# Nanobody mutants against a DUF3630 family protein

The target is a DUF3630 family protein from Burkholderiaceae.

Target sequence: MKASIETSPTGFRYIAVAMSIDWRQAPERIREILGVIGAEDIVAIAGDDAVSVDVRWWDFTFKNEDFRIVYEAWPDGLSIEPKNASGVSLLPDIEKLMQAA

Starting nanobody, numbered sequentially along the chain: QVQLQESGGGLVQPGGSLRLSCAASGFKFRYFAMNWVRQAPGEGREWVSSIGDNGGTPYYADSVKGRFTIARDNVKNTLYLLMDSLKSDDTAVYYCARSRRVLDLDIGRFDSWGQGTQVTVSS

Co-folded model of the target and the binder:
């Protein structure tokens, strides 16, 4: 699948996933992505305010570092973000796994 | 309803220190990355610092690294900015803002903002 490491204007690095995902299919598509990565400790975050309307989150660990998948229905977008700077060095590993799938 | 209220601003001499606070209510604070943004007179908004939902390694603009410390208290639902070694060009209105991404760098994508607190660094 098409995924690339991107750098924000302020220097943060994350994986951008070039994929259009329908809101209703997002949980199933995210489970497939997490399986490709070999992610552990998966937690789907259900918000009770603005989070549950147009954003869905999944927290996970990969090689003992914490990450979040962020799915946004508007504007449409999917990213994999390290929750700490220490996880940035693992982004190439995740990118390689996703690109091989 | 989401509410963010900043406090702790004021007038301070160069080299001085201030602690800003942002009280959050109306949402599950612990799940959101939180941010400080400042706007000097006649300038655009400048991102200052961000901290992830679990209080991990924070992020800073180069202009404030080593002088400012962001922190959060998920029990009190409060975000902090400890400002040391203040300079005249730190003079600005400081806003706290909520993002729906862990590392949201586009100020235009922050979905909730406080009213701001004025920091003035002057002799």
């Amino acid at each position: 699948m098409k995924a690339s490491i991107e750098t924000s204007p302020t220097g943060f690095r994350y994986i951008a996933v070039a994929m259009s995902i329908d809101w209703r299919q997002a949980p199933e598509r995210i489970r497939e992505i997490l399986g490709v990565i070999g992610a552990e400790d998966i937690v789907a975050i259900a918000g009770d305010d603005a989070v549950s309307v147009d954003v869905r989150w999944w927290d996970f660990t990969f090689k003992n570092e914490d990450f979040r998948i962020v799915y946004e229905a508007w504007p449409d977008g999917l990213s994999i973000e390290p929750k700490n700077a220490s996880g940035v060095s693992l982004l190439p590993d995740i990118e390689k796994l996703m690109q091989a799938a | 309803q989401v509410q963010l209220q900043e406090s702790g601003g004021g007038l301070v001499q160069p080299g001085g220190s201030l602690r800003l606070s942002c009280a959050a209510s109306g949402f599950k604070f612990r799940y959101f990355a939180m941010n400080w943004v400042r706007q000097a007179p006649g300038e655009g908004r400048e991102w200052v610092s961000s901290i992830g939902d679990n209080g991990g390694t924070p992020y800073y603009a180069d202009s404030v690294k080593g002088r400012f410390t962001i922190a959060r208290d998920n029990v009190k639902n409060t975000l902090y900015l400890l400002m040391d070694s203040l300079k005249s060009d730190d003079t600005a209105v400081y806003y706290c803002a909520r993002s729906r991404r862990v590392l949201d760098l586009d100020i235009g994508r922050f979905d909730s903002w406080g009213q701001g607190t004025q920091v003035t660094v002057s002799s």

All structures and outcomes here are computed predictions, and none comes from an assay.

## CDR1 aromatics and the hydrophobic stretch of CDR3

Against the starting nanobody, the first incumbent, the Tyr31→Met, Leu105→Thr mutant loses on predicted affinity. In the incumbent, Tyr31 of CDR1 rests against target Ile45 and Trp57, while Leu105 of CDR3 covers target Thr10 and Phe12. Giving up an aromatic ring and a leucine plausibly thins both nonpolar contacts, but the mutant cannot be placed reliably enough to confirm this.

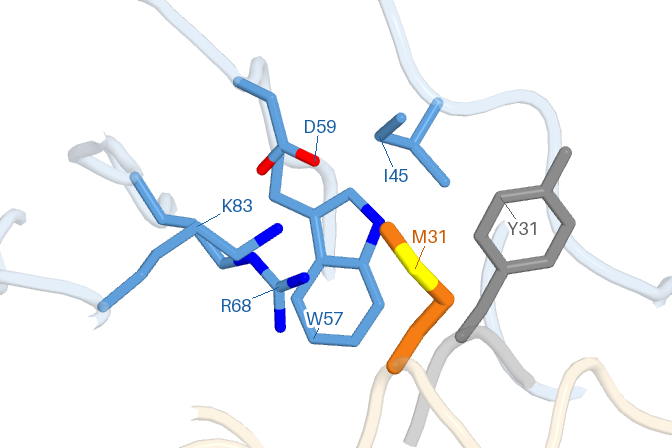
Tyr31→Met near target Ile45, Trp57 and Arg68, with the old side chain gray, the new one orange and target residues blue. These views use one predicted model apiece and draw its polar contacts as dashes; a bond that most other predictions lack is treated as absent in the text.

The Phe32→Lys, Leu105→His mutant is expected to bind less avidly than the incumbent. Phe32 of CDR1 normally lies against target Val51 and Trp57, a greasy surface that offers little to a charged lysine. Histidine likewise brings polarity to the position facing target Phe12. Either could be responsible, and the mutant's binding geometry is uncertain.

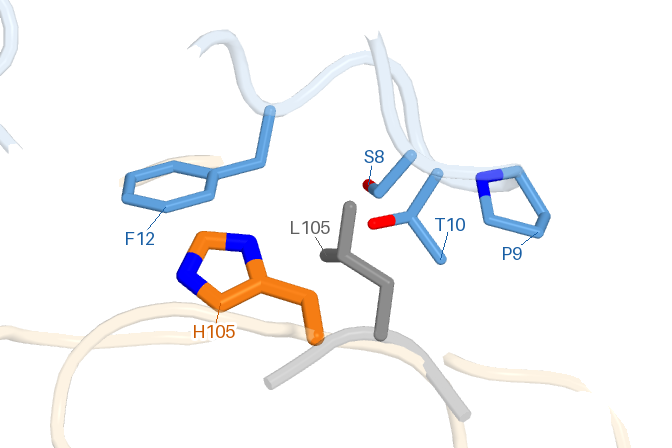
Leu105→His beside target Ser8, Pro9, Thr10 and Phe12.

With Leu103→Phe and Arg109→Gly, both in CDR3, the modelled complex seems about as tightly bound, so the incumbent stays. Residue 103 keeps its contact with target Phe12 and trades Pro82 for Lys83 and Asn84. Glycine removes the salt bridge to target Glu72, and binder Arg100 loses its backbone hydrogen bond to target Trp57. A gain may offset a loss, or both mutations may matter little.

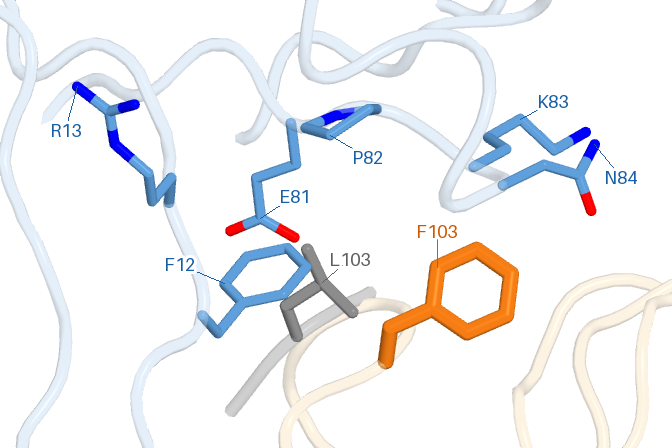
Leu103→Phe among target Phe12, Pro82, Lys83 and Asn84.

For this binder, Val102→Thr with Leu105→Gly greatly hinders predicted binding. In the incumbent's CDR3, Val102 leans on target Arg68 and Lys83 and forms a backbone hydrogen bond to Glu81. Threonine swaps one of its methyls for a hydroxyl, while glycine deletes the side chain at 105 and may loosen the loop. Lost hydrophobic contact is a plausible cause, although no dependable arrangement emerges for the mutant.

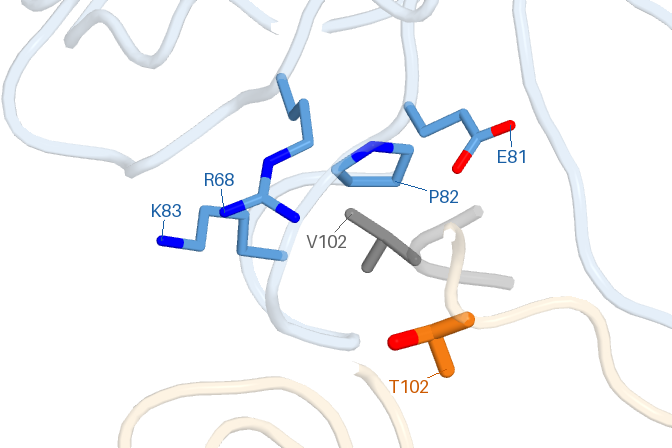
Val102→Thr, laid onto the incumbent's pose, near target Arg68, Glu81 and Lys83.

Set against the incumbent, the Phe32→Leu, Leu103→Phe mutant loses on computed affinity. Its position on the target is unresolved, so its contacts cannot explain the result. Phe103 also appears in the mutant that ties, which casts some suspicion on the loss of the Phe32 ring beside target Trp57, without isolating it.

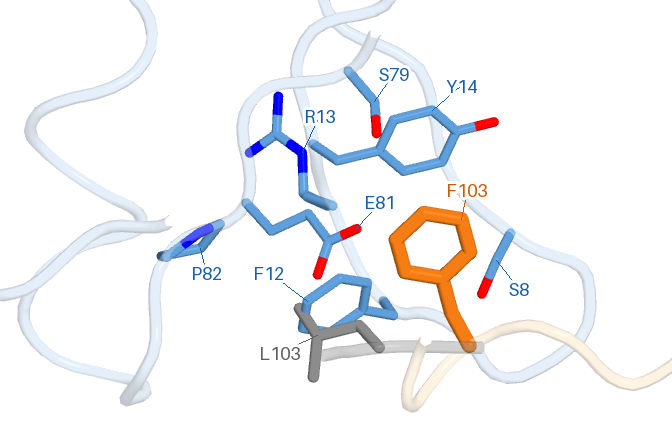
Leu103→Phe with target Ser8, Phe12, Tyr14 and Glu81.

The Val102→Leu, Leu103→Phe mutant is predicted to bind far more avidly than the incumbent, and both mutations are carried forward. Leu102 retains valine's contacts and backbone hydrogen bond, and now also presses against target Glu81. Phe103 leaves target Pro82 and spreads across Ser8, Phe12, Tyr14 and Glu81. In CDR2, binder Asp53 settles against target Lys83, and binder Thr57 gains a hydrogen bond to that lysine's backbone.

The larger side chains probably fill this strand surface more completely, with the new ring finding aromatic neighbours. Phe103 brings no net gain in its earlier pairings, so the benefit may depend on Leu102 or on the combination.

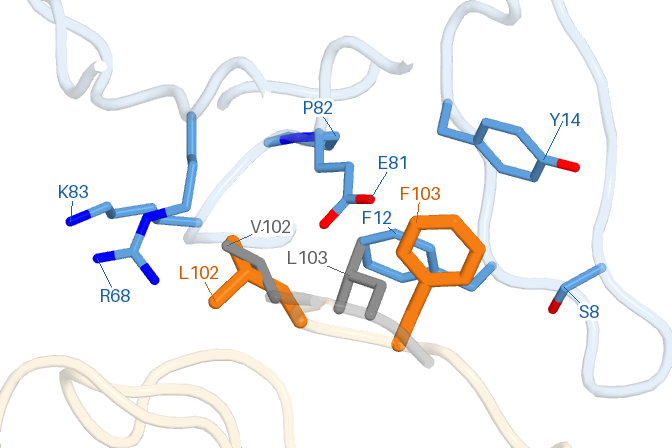
Val102→Leu and Leu103→Phe with target Phe12, Tyr14, Arg68, Glu81 and Lys83.

## The rim and adjoining loop contacts

With Gly26→Asn in CDR1 and Asp111→Asn in CDR3, the modelled complex seems more loosely bound than the new incumbent. Gly26 only grazes target Asp48 and Asp49, as Asp111 does target Ala50, and neither asparagine holds a lasting contact. Binder Leu105 also slips off target Thr10. Such marginal contacts explain little, so an effect on loop shape is possible.

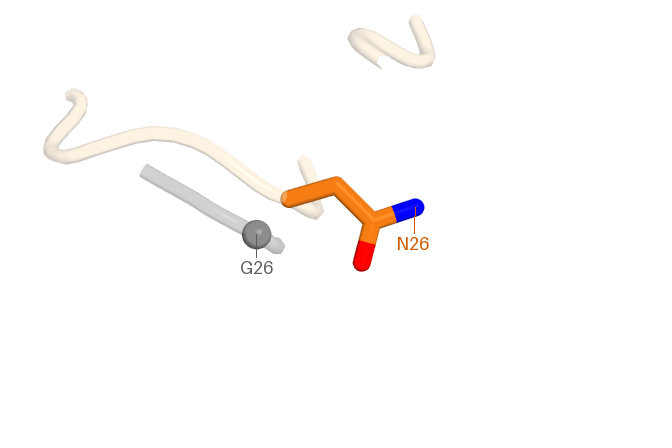
Gly26→Asn, with no target residue close enough to be drawn.

Tyr31→Phe together with Asp111→Lys hinders computed binding. Phe31 reproduces tyrosine's contacts with target Ile45 and Trp57, along with its backbone hydrogen bond to Arg68, while Lys111 loses only a faint touch on target Ala50. The contacts do not account for the decline, which could stem from the missing hydroxyl or from the charge reversal.

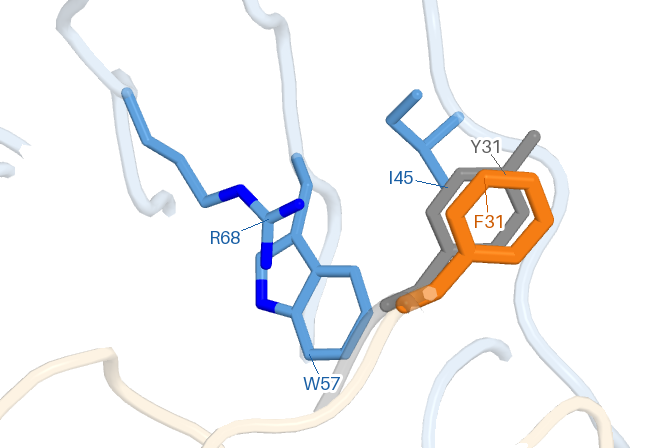
Tyr31→Phe beside target Ile45, Trp57 and Arg68.

Against the incumbent, the Phe27→Met, Arg109→Ile mutant loses on predicted affinity. Position 27 of CDR1 stays peripheral with either side chain. Arg109, however, pairs with target Glu72 and lies along Pro75, and isoleucine does neither. Binder Phe103 also withdraws from target Tyr14 and Glu81, and the hydrogen bond from binder Thr57 disappears. A new salt bridge between binder Arg98 and target Asp49 apparently fails to compensate.

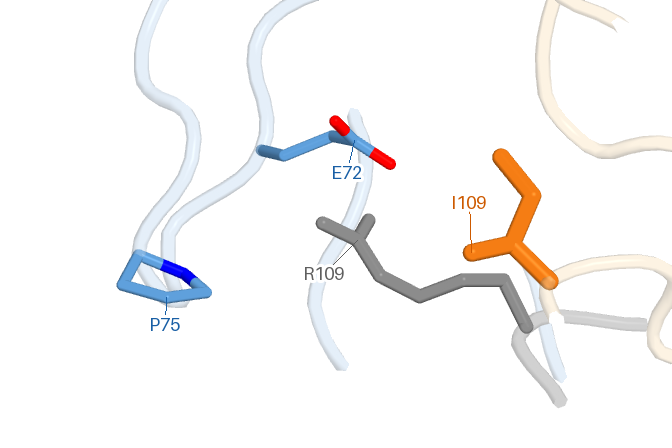
Arg109→Ile next to target Glu72 and Pro75.

The Asn54→Asp, Phe103→Leu mutant is expected to bind less avidly than the incumbent. The restored leucine reaches target Phe12, Glu81 and Pro82, but not Ser8 or Tyr14. In CDR2, residue 54 gives up its light contact with target Lys83 and Asn84, and binder Asp53 and Thr57 lose their added interactions with Lys83. This fits a contribution from the Phe103 ring, although the extra negative charge could also be costly.

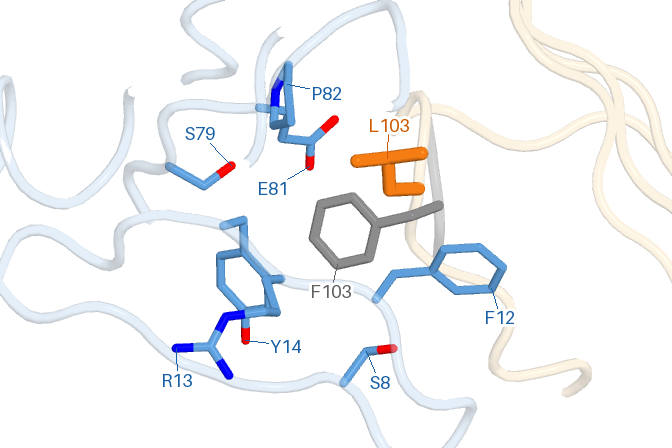
Phe103→Leu among target Ser8, Phe12, Tyr14, Glu81 and Pro82.

## The patch around target Ile45 and Trp57

With Tyr31→Gln and Phe32→Val, the predicted complex seems far more loosely bound. Gln31 keeps target Ile45 and the backbone bond to Arg68, and adds a hydrogen bond to the backbone of Ala46, but it no longer covers Trp57. Val32 still meets target Trp57 but falls short of Val51. Binder Arg100 gains a hydrogen bond to the backbone of target Trp74. These new polar links appear to be a poor exchange for broad aromatic surfaces.

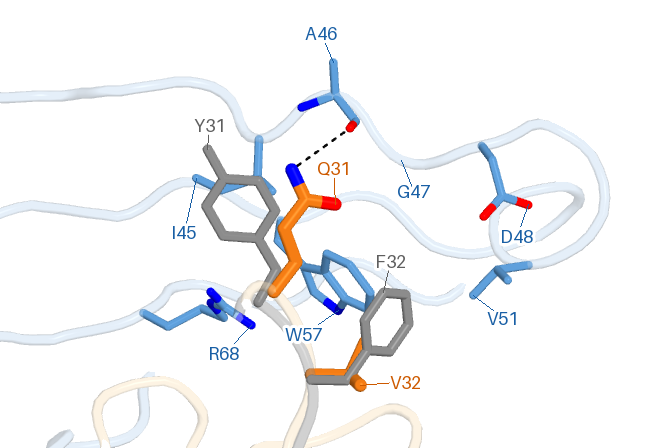
Tyr31→Gln and Phe32→Val with target Ile45, Ala46, Val51 and Trp57.

For this binder, Tyr31→Asn with Gly56→Asp hinders modelled binding. Asn31 keeps the same target partners as tyrosine. In CDR2, Gly56 skims target Lys83, Asn84 and Ala85, whereas Asp56 skims only Asn84. These small differences leave the cause open: asparagine may bury less surface, or the loop may depend on glycine's flexibility.

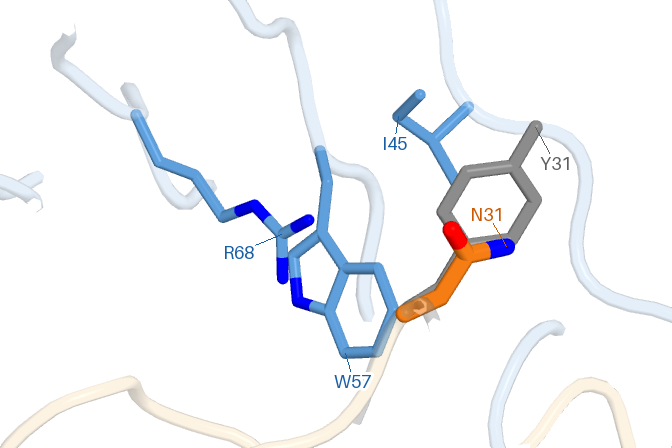
Tyr31→Asn beside target Ile45, Trp57 and Arg68.

## Polar CDR2 residues and the CDR3 arginines

Compared with the incumbent, the Asn54→Trp, Arg98→Phe mutant loses heavily on predicted affinity. Both original residues make only glancing contact, whereas Trp54 lies against target Lys83 and Phe98 of CDR3 against target Val51. CDR2 also gains hydrogen bonds to target Asn84 and Ala85 while losing the one to Lys83. Meanwhile, binder Tyr31 parts from target Trp57, and binder Phe103 from target Tyr14. The added bulk may shift the nanobody away from more valuable contacts.

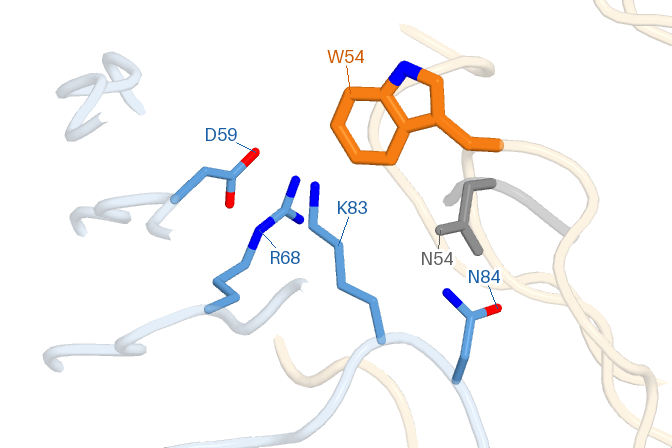
Asn54→Trp near target Asp59, Arg68, Lys83 and Asn84.

The Asp53→Phe, Arg109→Lys mutant is predicted to bind far less avidly than the incumbent. Although close to the like-charged target Asp59, binder Asp53 forms salt bridges with target Arg68 and Lys83, which phenylalanine cannot do. Lysine preserves the positive charge at 109, making position 53 the likelier cause on chemical grounds. The mutant's placement is too uncertain to check this.

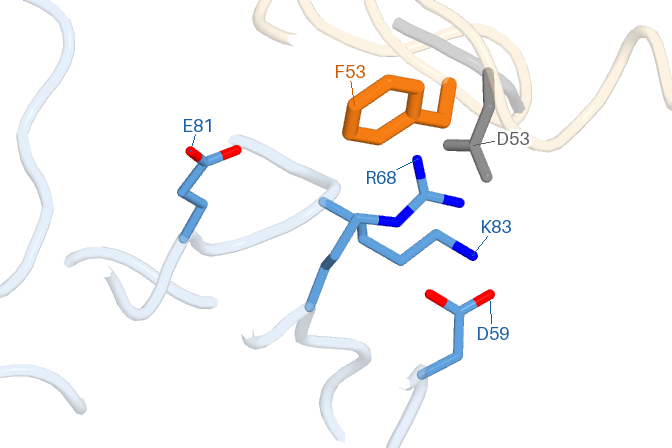
Asp53→Phe among target Asp59, Arg68, Glu81 and Lys83.

With Asp53→Glu and Arg100→Ser, the computed complex seems much more loosely bound. In the incumbent, Arg100 forms salt bridges with target Asp54 and Glu72, lies across Val55 and makes a backbone hydrogen bond to Trp57. Serine has neither its charge nor its reach, and glutamate may be too long for the site between target Arg68 and Lys83. With no trustworthy structure for this mutant, both remain inferences.

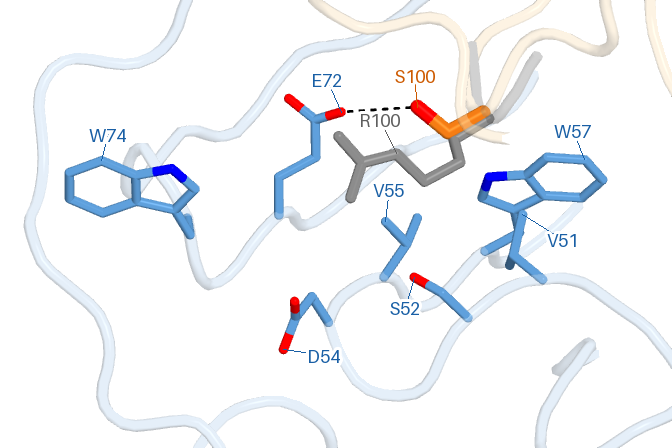
Arg100→Ser with target Asp54, Val55, Trp57 and Glu72.

Phe27→Tyr combined with Arg100→Val hinders predicted binding. Tyr27 loses a fleeting contact with target Asp48. Val100 nestles against target Val55 and Trp57 but forfeits arginine's salt bridges and backbone hydrogen bond. Binder Tyr31 also leaves target Trp57, and CDR2 loses part of its hold on target Lys83. Nonpolar contact alone therefore seems insufficient at position 100.

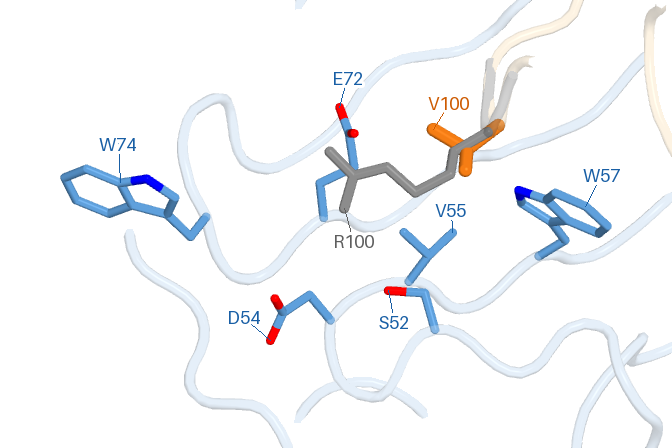
Arg100→Val near target Asp54, Val55, Trp57 and Glu72.

## The surface around target Glu81 to Val88

Against the incumbent, the Thr57→Leu, Pro58→Thr mutant wins on predicted affinity, and both CDR2 mutations are carried forward. Thr57 touches target Phe12 and hydrogen-bonds to the backbone of Lys83. Leu57 instead lies along target Pro82, Lys83 and Asn84 and reaches the helical Ala85 and Val88. This broader fit plausibly outweighs both the lost bond and the separation of binder Phe103 from target Tyr14. Residue 58 has no stable target contact in either form, but removing proline could help by altering the backbone.

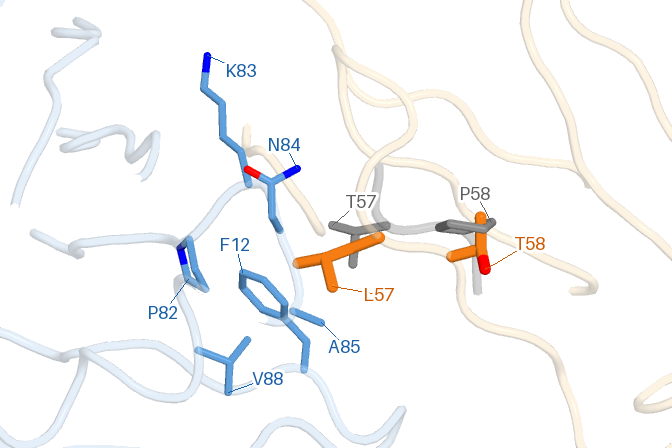
Thr57→Leu and Pro58→Thr with target Phe12, Pro82, Lys83, Ala85 and Val88.

The Leu102→Pro, Arg109→Glu mutant is expected to bind less avidly than the new incumbent. Proline, which has no amide hydrogen, loses the backbone bond to target Glu81 and moves from Glu81 and Lys83 onto Trp57, Arg68 and Val70. Glu109 replaces the salt bridge to target Glu72 with a like-charge encounter. Binder Tyr31 also loses its bond to target Arg68, and binder Leu57 its contact with target Val88. Either mutation could explain the decline.

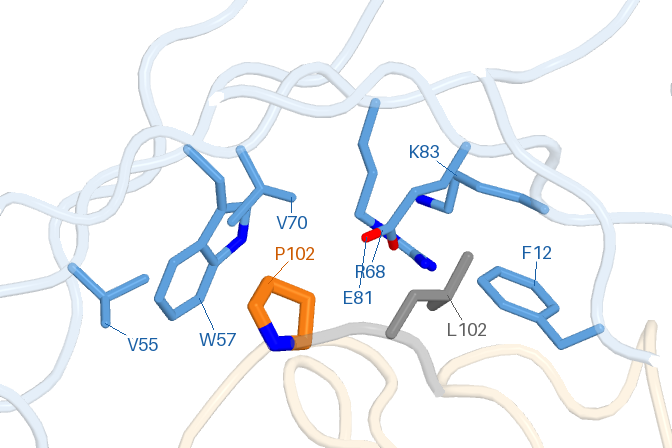
Leu102→Pro among target Trp57, Arg68, Val70, Glu81 and Lys83.

## The interface as a whole

The best design carries Thr57→Leu, Pro58→Thr, Val102→Leu and Leu103→Phe. It is predicted to bind far better than the starting nanobody, and its interface is modelled with moderate confidence.

Final sequence: QVQLQESGGGLVQPGGSLRLSCAASGFKFRYFAMNWVRQAPGEGREWVSSIGDNGGLTYYADSVKGRFTIARDNVKNTLYLLMDSLKSDDTAVYYCARSRRLFDLDIGRFDSWGQGTQVTVSS

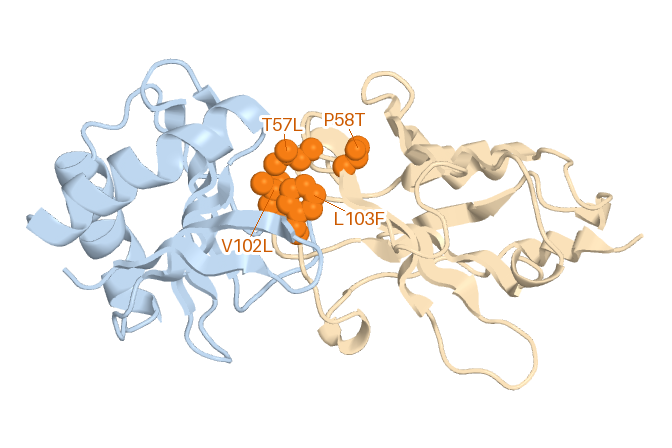
The final complex, with the target pale blue, the binder pale orange and the side chains that differ from the start as orange spheres.

Because the mutations come in pairs, preferences at single positions are inferred. The predictions favor large hydrophobic side chains over the surface formed by target Phe12 and Glu81 to Val88. Binder Leu102 covers target Glu81 and Lys83 while keeping its backbone hydrogen bond, Phe103 meets target Phe12, and Leu105 meets target Thr10. Binder Leu57, accompanied by Thr58, extends this coverage to the target helix. On the patch formed by target Ile45 and Trp57, the favored binder residues are the aromatic Tyr31 and Phe32.

The predictions also favor complementary charges: a short acidic side chain at binder position 53 for target Arg68 and Lys83, and arginine at 100 for target Asp54. Binder Arg109 suits target Glu72, although one mutant lacking it ties. Binder Arg101 pairs with target Glu72 and Glu81 but is never varied.

The changes to avoid, on these predictions, are smaller or more polar residues at binder positions 31, 32 and 105, threonine or proline at 102, combined bulk at 54 and 98, and an acid facing target Glu72. Rim positions such as 26, 27 and 111 should not be assumed free to change. Added contact appears most useful when it extends the hydrophobic fit while preserving the CDR1 aromatics and the main salt bridges.